The target is a PqqD family protein from Bacillus: MNIKQPNIIRNIKLTESDDEGVLLDIENGTYYGLDEVGLDIWKLIEQKKGFDDILKIISETYNTSHYEVIRDIEIFLKELKNKGLISWS

The starting binder is a nanobody (VHH) of 116 residues: EVQLVESGGGLVQAGGSLRLSCAASGSTFSIIEMGWYRQAPGKQRVVVASITKTRLKFYSNSVKGRFTISRDNAKNTVYLQMNSLKPEDTAVYYCWLETENGGDYWGQGTQVTVSS

Predicted starting complex, target first:
Amino acid sequence: MNIKQPNIIRNIKLTESDDEGVLLDIENGTYYGLDEVGLDIWKLIEQKKGFDDILKIISETYNTSHYEVIRDIEIFLKELKNKGLISWS
Amino acid sequence: EVQLVESGGGLVQAGGSLRLSCAASGSTFSIIEMGWYRQAPGKQRVVVASITKTRLKFYSNSVKGRFTISRDNAKNTVYLQMNSLKPEDTAVYYCWLETENGGDYWGQGTQVTVSS
């Protein structure tokens, strides 16, 4: 499926420690953990970056090709959507 | 055909730590999520923590800040590091996994007992 613009759809507090992140869903108290790459992607979503920008920035940050990371980013975004944290257009 | 082998349970004093492990074998489908549920005496089985293929982690509110879940995808193994244990954490802990074709599989459970 084509993802253009992921959007956060819950009231989320982000806390960072040692290149990892914790998301707290304030309304239901649910806790989510993010590794370094997941944290970087989440921050780009907070900045309203579209999928193409996220792909470009992550590829440059980790010195990898678009080809190598596009599927991992798509899977991660689908996981966030399945947990109800984001939607997209 | 899918087998889940749990280890690491036992008796520990309040404030102590335990590390649970669960290795999965025999799955022909990709494992999309793994995790832990627990069932205390007289209670329903409830989720403790889970972790996805790309390491998105979920924790129930009752264990936040005390438990850490991790996953070794090459070994199809999930781990639960349990710190600052409380008597309320006493339960049978069940390993669980979900496959991409929608299958759910459960371990036989391992007892965790936290004494005051």

Residues are numbered sequentially along each chain, not by an antibody scheme. The site combines a target strand, G29 to L34, with a helical face bearing I75, F76, E79, L80 and K83. In the binder's CDR2, K57 and Y59 pair with the strand through backbone hydrogen bonds, T52, K53 and T54 gather around target E79, and L56 lies between strand and helix. Binder E33, in CDR1, forms a salt bridge with target K83.

All structures and outcomes are computed, and none is confirmed by experiment. Each design is made from, and compared with, the best so far, called the parent sequence.

## Design 1

E33M, K53Y, T54L and L56T replace the salt bridge partner of target K83, two residues that hydrogen-bond to target E79, and the leucine resting on target Y32, E79 and L80. The design ranks far lower, and no reliable complex emerges. Losing polar side chains at both target charges may contribute, but the mutations cannot be separated.

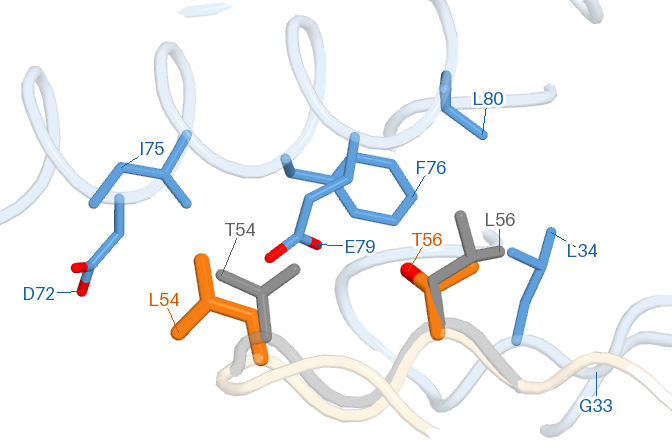
T54L and L56T are laid onto the parent's pose near target F76, E79 and L80, with old side chains gray, new ones orange and target residues blue. Here and below, any dashes link polar atoms that lie close in one sampled model; a bond that most other predictions lack is treated as absent in the text.

## Design 2

R55Q, L56F, K57N and F58Y alter a continuous stretch of CDR2. In the parent, R55 grazes target G33 and D35, L56 spans strand and helix, K57 pairs with target G33, and F58 rests on target T30 and Y32. The calculation strongly disfavors the set and cannot place the binder with confidence. Crowding by the larger ring at position 56 is one possible cause.

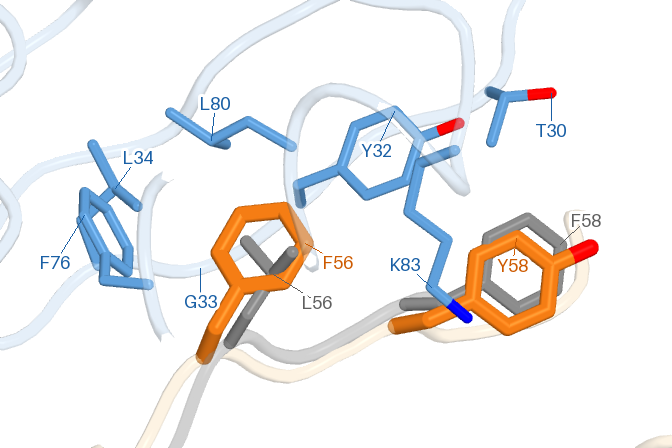
L56F and F58Y are shown with target T30, Y32, F76 and L80.

## Design 3

E33L removes the charge facing target K83, while K53R changes a residue whose backbone bonds to target E79. Binding is predicted to be much weaker, with no settled arrangement of the chains. Because arginine preserves both the charge and the backbone of lysine, the lost salt bridge is the likelier cause.

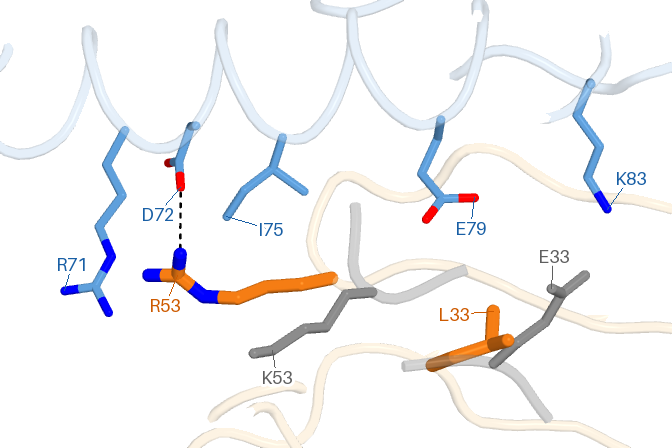
K53R and E33L appear alongside target R71, I75, E79 and K83.

## Design 4

S50L, L56F, F58K and Y59V change a serine in marginal contact with target K83 and the residues covering target T30, Y31 and Y32. This combination ranks far below the parent and yields no dependable pose. Replacing two aromatic rings with lysine and valine plausibly strips packing surface from the target strand.

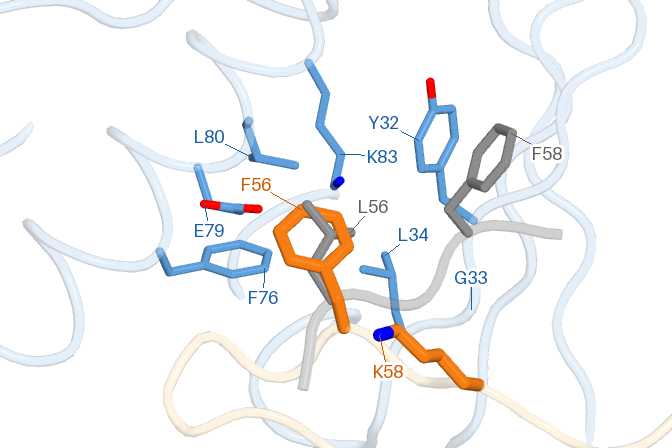
L56F and F58K are drawn with target Y32, L34, F76 and K83.

## Design 5

T52N and K57N put asparagine in place of a threonine bonded to target E79 and a lysine lying against target G33. The pair is predicted to be very harmful, leaving the binding geometry uncertain. Asparagine can donate hydrogen bonds, but its amide may not reproduce the position of the threonine hydroxyl. It also favors extended backbones less than lysine does, which could matter at position 57.

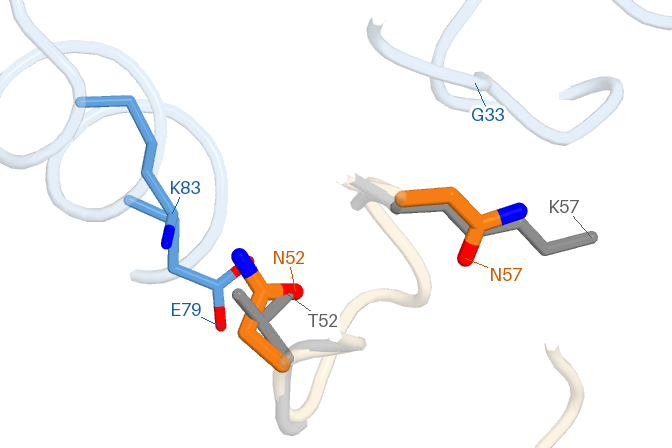
K57N and T52N are laid onto the parent's pose beside target G33, E79 and K83.

## Design 6

T52I, T54P and K57Y replace both threonines that bond to target E79 and the lysine paired with target G33. The design ranks far lower, without a credible docked structure. Both hydroxyls are gone and proline has no backbone NH, so the target carboxylate probably loses much of its hydrogen bonding.

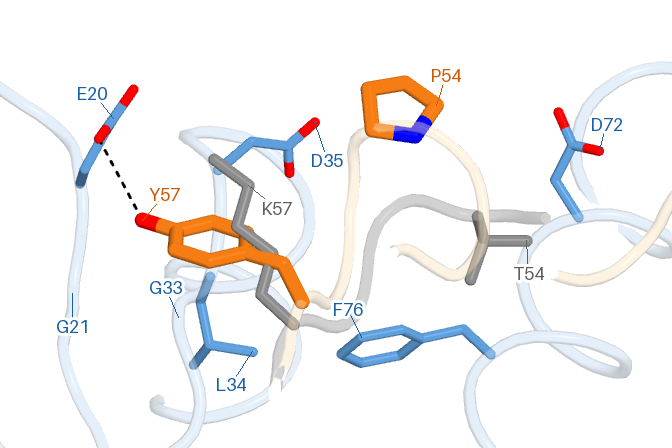
K57Y and T54P are shown with target G33, D35, D72 and F76.

## Design 7

S50N, T52V, L56P and F58N affect the light contact with target K83, a hydrogen bond to target E79, and the packing around target Y32. Predicted binding falls sharply, and the new contacts cannot be assigned. Proline may distort CDR2, while valine lacks the hydroxyl of T52 and asparagine lacks the ring of F58.

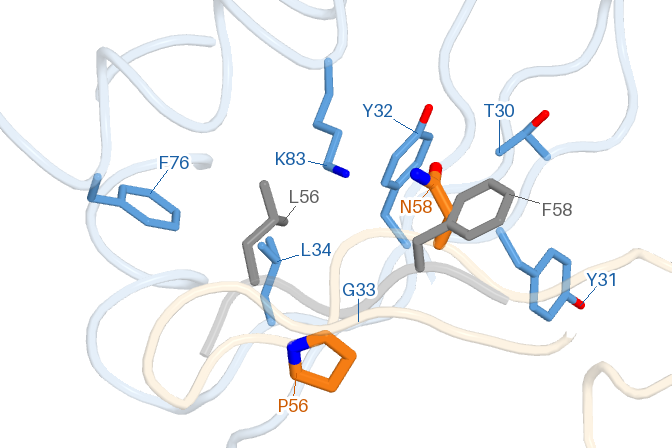
L56P and F58N are laid onto the parent's pose near target T30, Y32 and F76.

## Design 8

R55S shortens a residue that only brushes target G33 and D35, and G102D adds an acid in CDR3, at a position with no steady target contact. The design ranks higher and becomes the parent sequence. S55 keeps the same faint contacts and D102 gains no lasting one, so the contacts do not explain the improvement. An effect on loop shape or overall charge is possible.

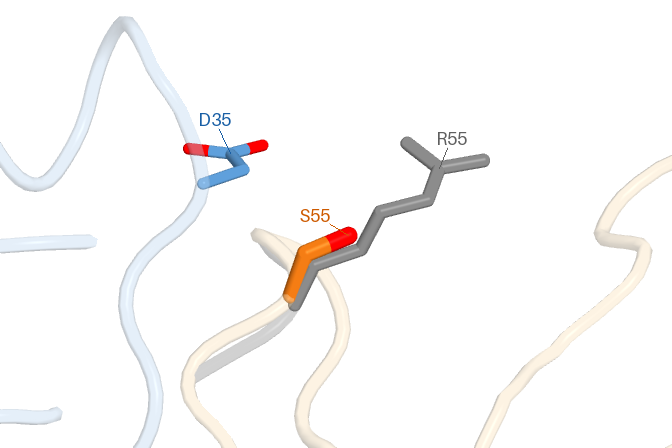
R55S is shown beside target D35.

## Design 9

E33W, T52I, K57L and F58Y change the partners of target K83, E79, G33 and the T30/Y32 surface, respectively. They are heavily disfavored by the calculation, which finds no convincing pose. Neither tryptophan nor isoleucine can make the original interaction with the charged helix residues, a likely part of the penalty.

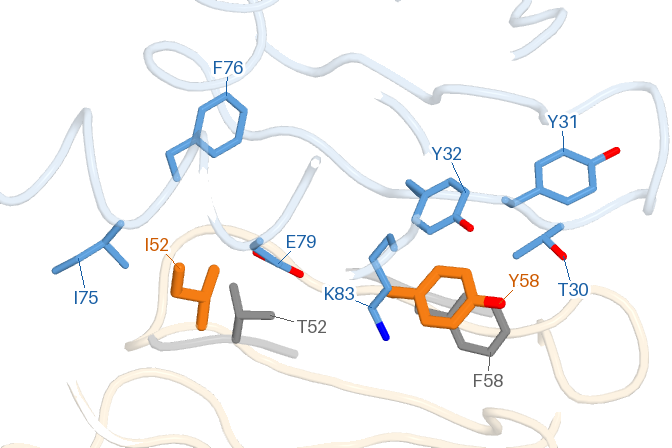
F58Y and T52I appear with target T30, Y32, E79 and K83.

## Design 10

E33F replaces the glutamate paired with target K83, and L56I reshapes the side chain touching target Y32, F76, E79 and L80. The binder is predicted to bind far more weakly, and its placement is unresolved. Every replacement of E33 so far removes the charge and accompanies a large drop, which points to the salt bridge, although L56I may share the cost.

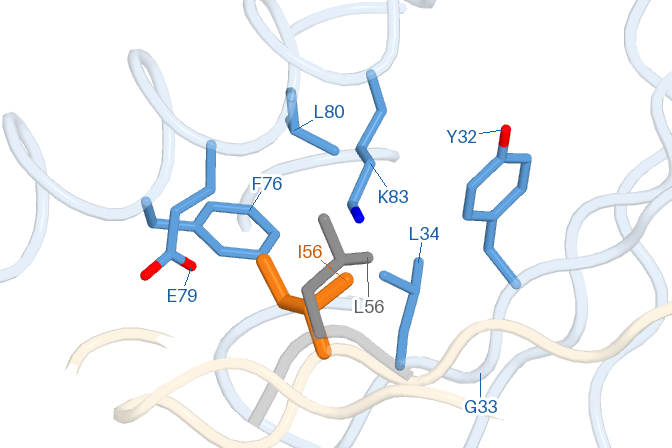
L56I is laid onto the parent's pose among target Y32, F76, E79 and L80.

## Design 11

S50W and F58W introduce tryptophans where serine skims target K83 and phenylalanine lies on target T30 and Y32. The result ranks far lower. W50 does pack against target Y32 and K83, but W58 only grazes the strand. Binder Y59 loses its backbone bond to target Y31, and binder N61 loses contact with target G29, suggesting that the added bulk pries this end of the interface apart.

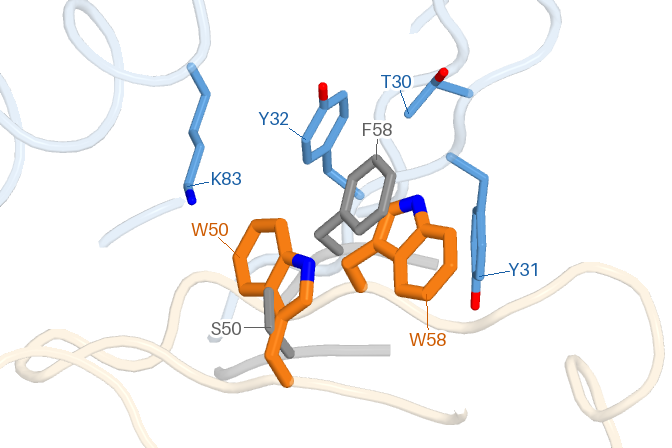
F58W and S50W are drawn with target T30, Y31, Y32 and K83.

## Design 12

I31V and I32N in CDR1 are combined with K53R in CDR2 and G103E in CDR3. Of the old residues, only K53 steadily touches the target, through its backbone bond to E79. The calculation favors this design, and all four mutations are carried forward.

R53 keeps that bond and adds packing against target I75, despite lying near the like charge of target R71. This contact may help, though the other mutations could act indirectly. The acceptance of K53R here also supports E33L as the main liability in design 3.

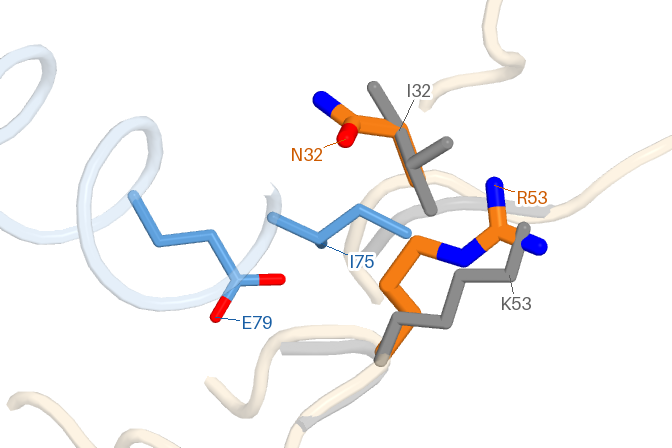
K53R and I32N are shown with target I75 and E79.

## Design 13

S30N changes a CDR1 residue with no stable target contact, and F58Y adds a hydroxyl to the ring on target T30 and Y32. Together they are predicted to be harmful. Y58 covers the same target residues and N30 stays out of the interface, so the contacts offer no explanation.

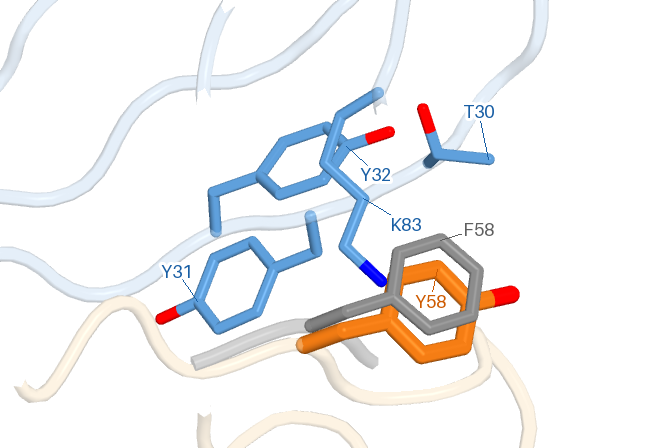
F58Y appears beside target T30, Y31, Y32 and K83.

## Design 14

L56I and F58Y alter the two side chains that share target Y32, while E103R reverses a CDR3 charge that has no regular target partner. The design ranks lower than the parent. I56 keeps the leucine's contacts and adds target L34, but Y58 packs only against target T30. The bond from binder Y59 to target Y31 and the contact of binder N61 with target G29 both disappear. Branching nearer the backbone at position 56 is unlikely to be a sufficient explanation by itself, and the combination may instead shift CDR2 along the strand.

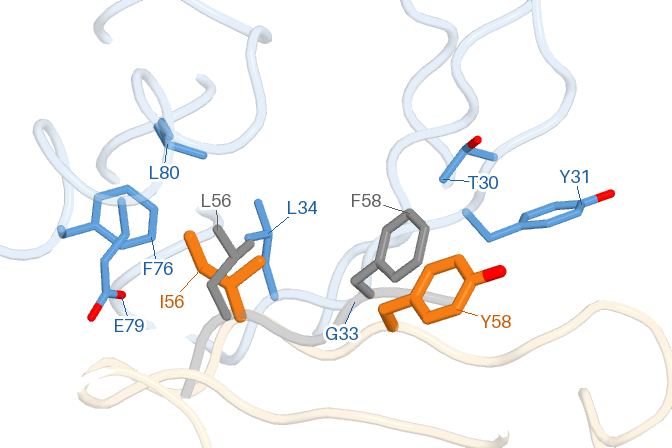
L56I and F58Y are drawn with target T30, Y31, L34 and F76.

## Design 15

S50Y, R53S, S55T and L56E replace two serines at the edge of the contact area, the arginine on target I75, and the leucine between strand and helix. Much weaker binding is predicted, with no trustworthy pose. Glutamate at position 56 is a plausible cause, since it would put a charge against target F76 and L80 and close to the acidic E79.

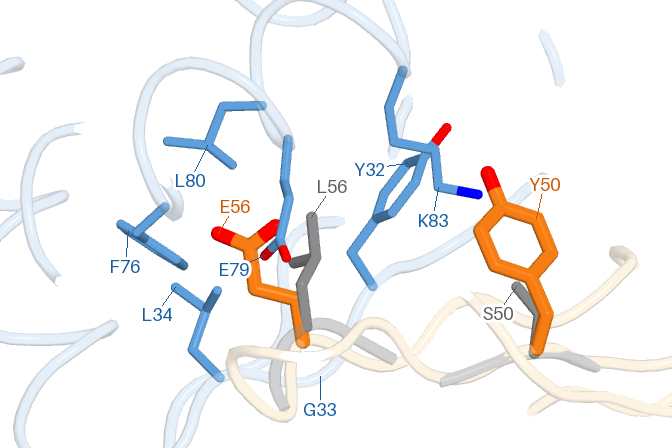
L56E and S50Y are laid onto the parent's pose near target Y32, F76, E79 and K83.

## Design 16

M34I changes a CDR1 residue without steady target contact. It comes with T54S, at the threonine touching target I75, F76 and E79, and F58Y, at the ring on target T30 and Y32. The design is predicted to bind more tightly and becomes the parent sequence.

S54 retains the backbone and side-chain bonds to target E79, but its packing narrows to target F76, suggesting that the hydroxyl matters more than the methyl group. Y58 keeps the phenylalanine's contacts. Since F58Y also occurs in lower-ranked designs, the gain may come from M34I, T54S or the combination.

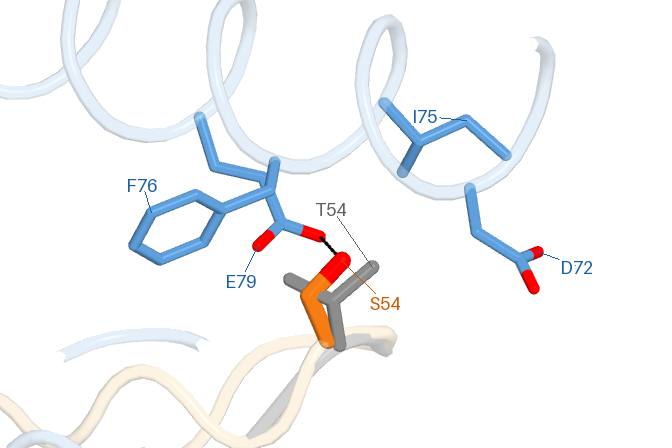
T54S is shown with target D72, I75, F76 and E79.

## Design 17

L56V shortens the side chain on target Y32, F76, E79 and L80, and K57R changes the residue paired with target G33. The mutations are predicted to be harmless but bring no clear gain, so the parent sequence is retained. V56 contacts target L34, F76 and L80, and R57 keeps the lysine's backbone bond and packing. A smaller aliphatic residue and another long basic one appear to preserve the essential interactions.

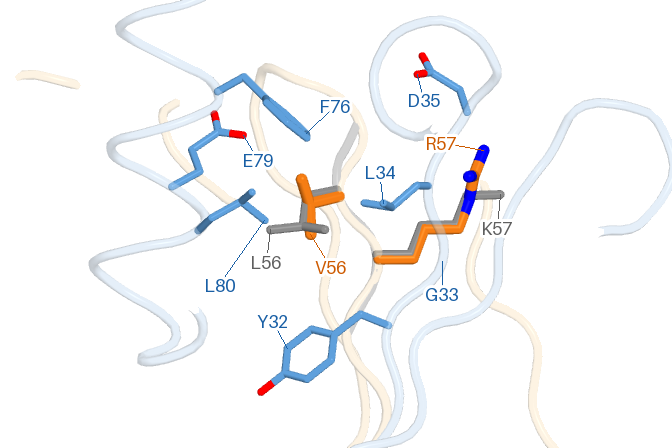
L56V and K57R appear with target G33, L34, F76 and L80.

## The resulting binder

The best sequence is design 16, which ranks far above the starting nanobody: EVQLVESGGGLVQAGGSLRLSCAASGSTFSVNEIGWYRQAPGKQRVVVASITRSSLKYYSNSVKGRFTISRDNAKNTVYLQMNSLKPEDTAVYYCWLETENDEDYWGQGTQVTVSS

It carries I31V, I32N, M34I, K53R, T54S, R55S, F58Y, G102D and G103E. Its interface is predicted with confidence and extends into the framework, where N61 touches target G29, V63 rests on target Y31, and the G65 backbone bonds to that same tyrosine.

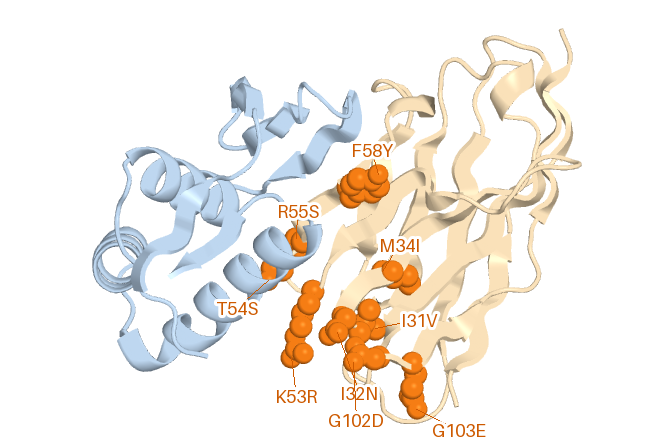
The whole final complex is shown with the target pale blue, the binder pale orange and the side chains that differ from the start as orange spheres.

## What the predictions favor

At the target helix, the predictions favor an acid at binder position 33 opposite target K83, and small hydroxyl-bearing residues at 52 and 54 around target E79. Arginine suits position 53, where it also reaches target I75. Between helix and strand, position 56 is best served by a modest aliphatic side chain: leucine, or valine in the company of K57R.

Along the target strand, the favored designs keep the backbone bonds from binder positions 57 and 59 to target G33 and Y31. They have lysine or arginine at 57, phenylalanine or, depending on context, tyrosine at 58, and tyrosine at 59. Serine is compatible with the lightly engaged positions 50 and 55.

The changes to avoid are loss of the charge at 33 or the hydroxyls at 52 and 54, bulk at 50, proline in CDR2, and aromatic or polar residues at 56. Every design changes several residues at once, so these preferences are inferred from recurring patterns.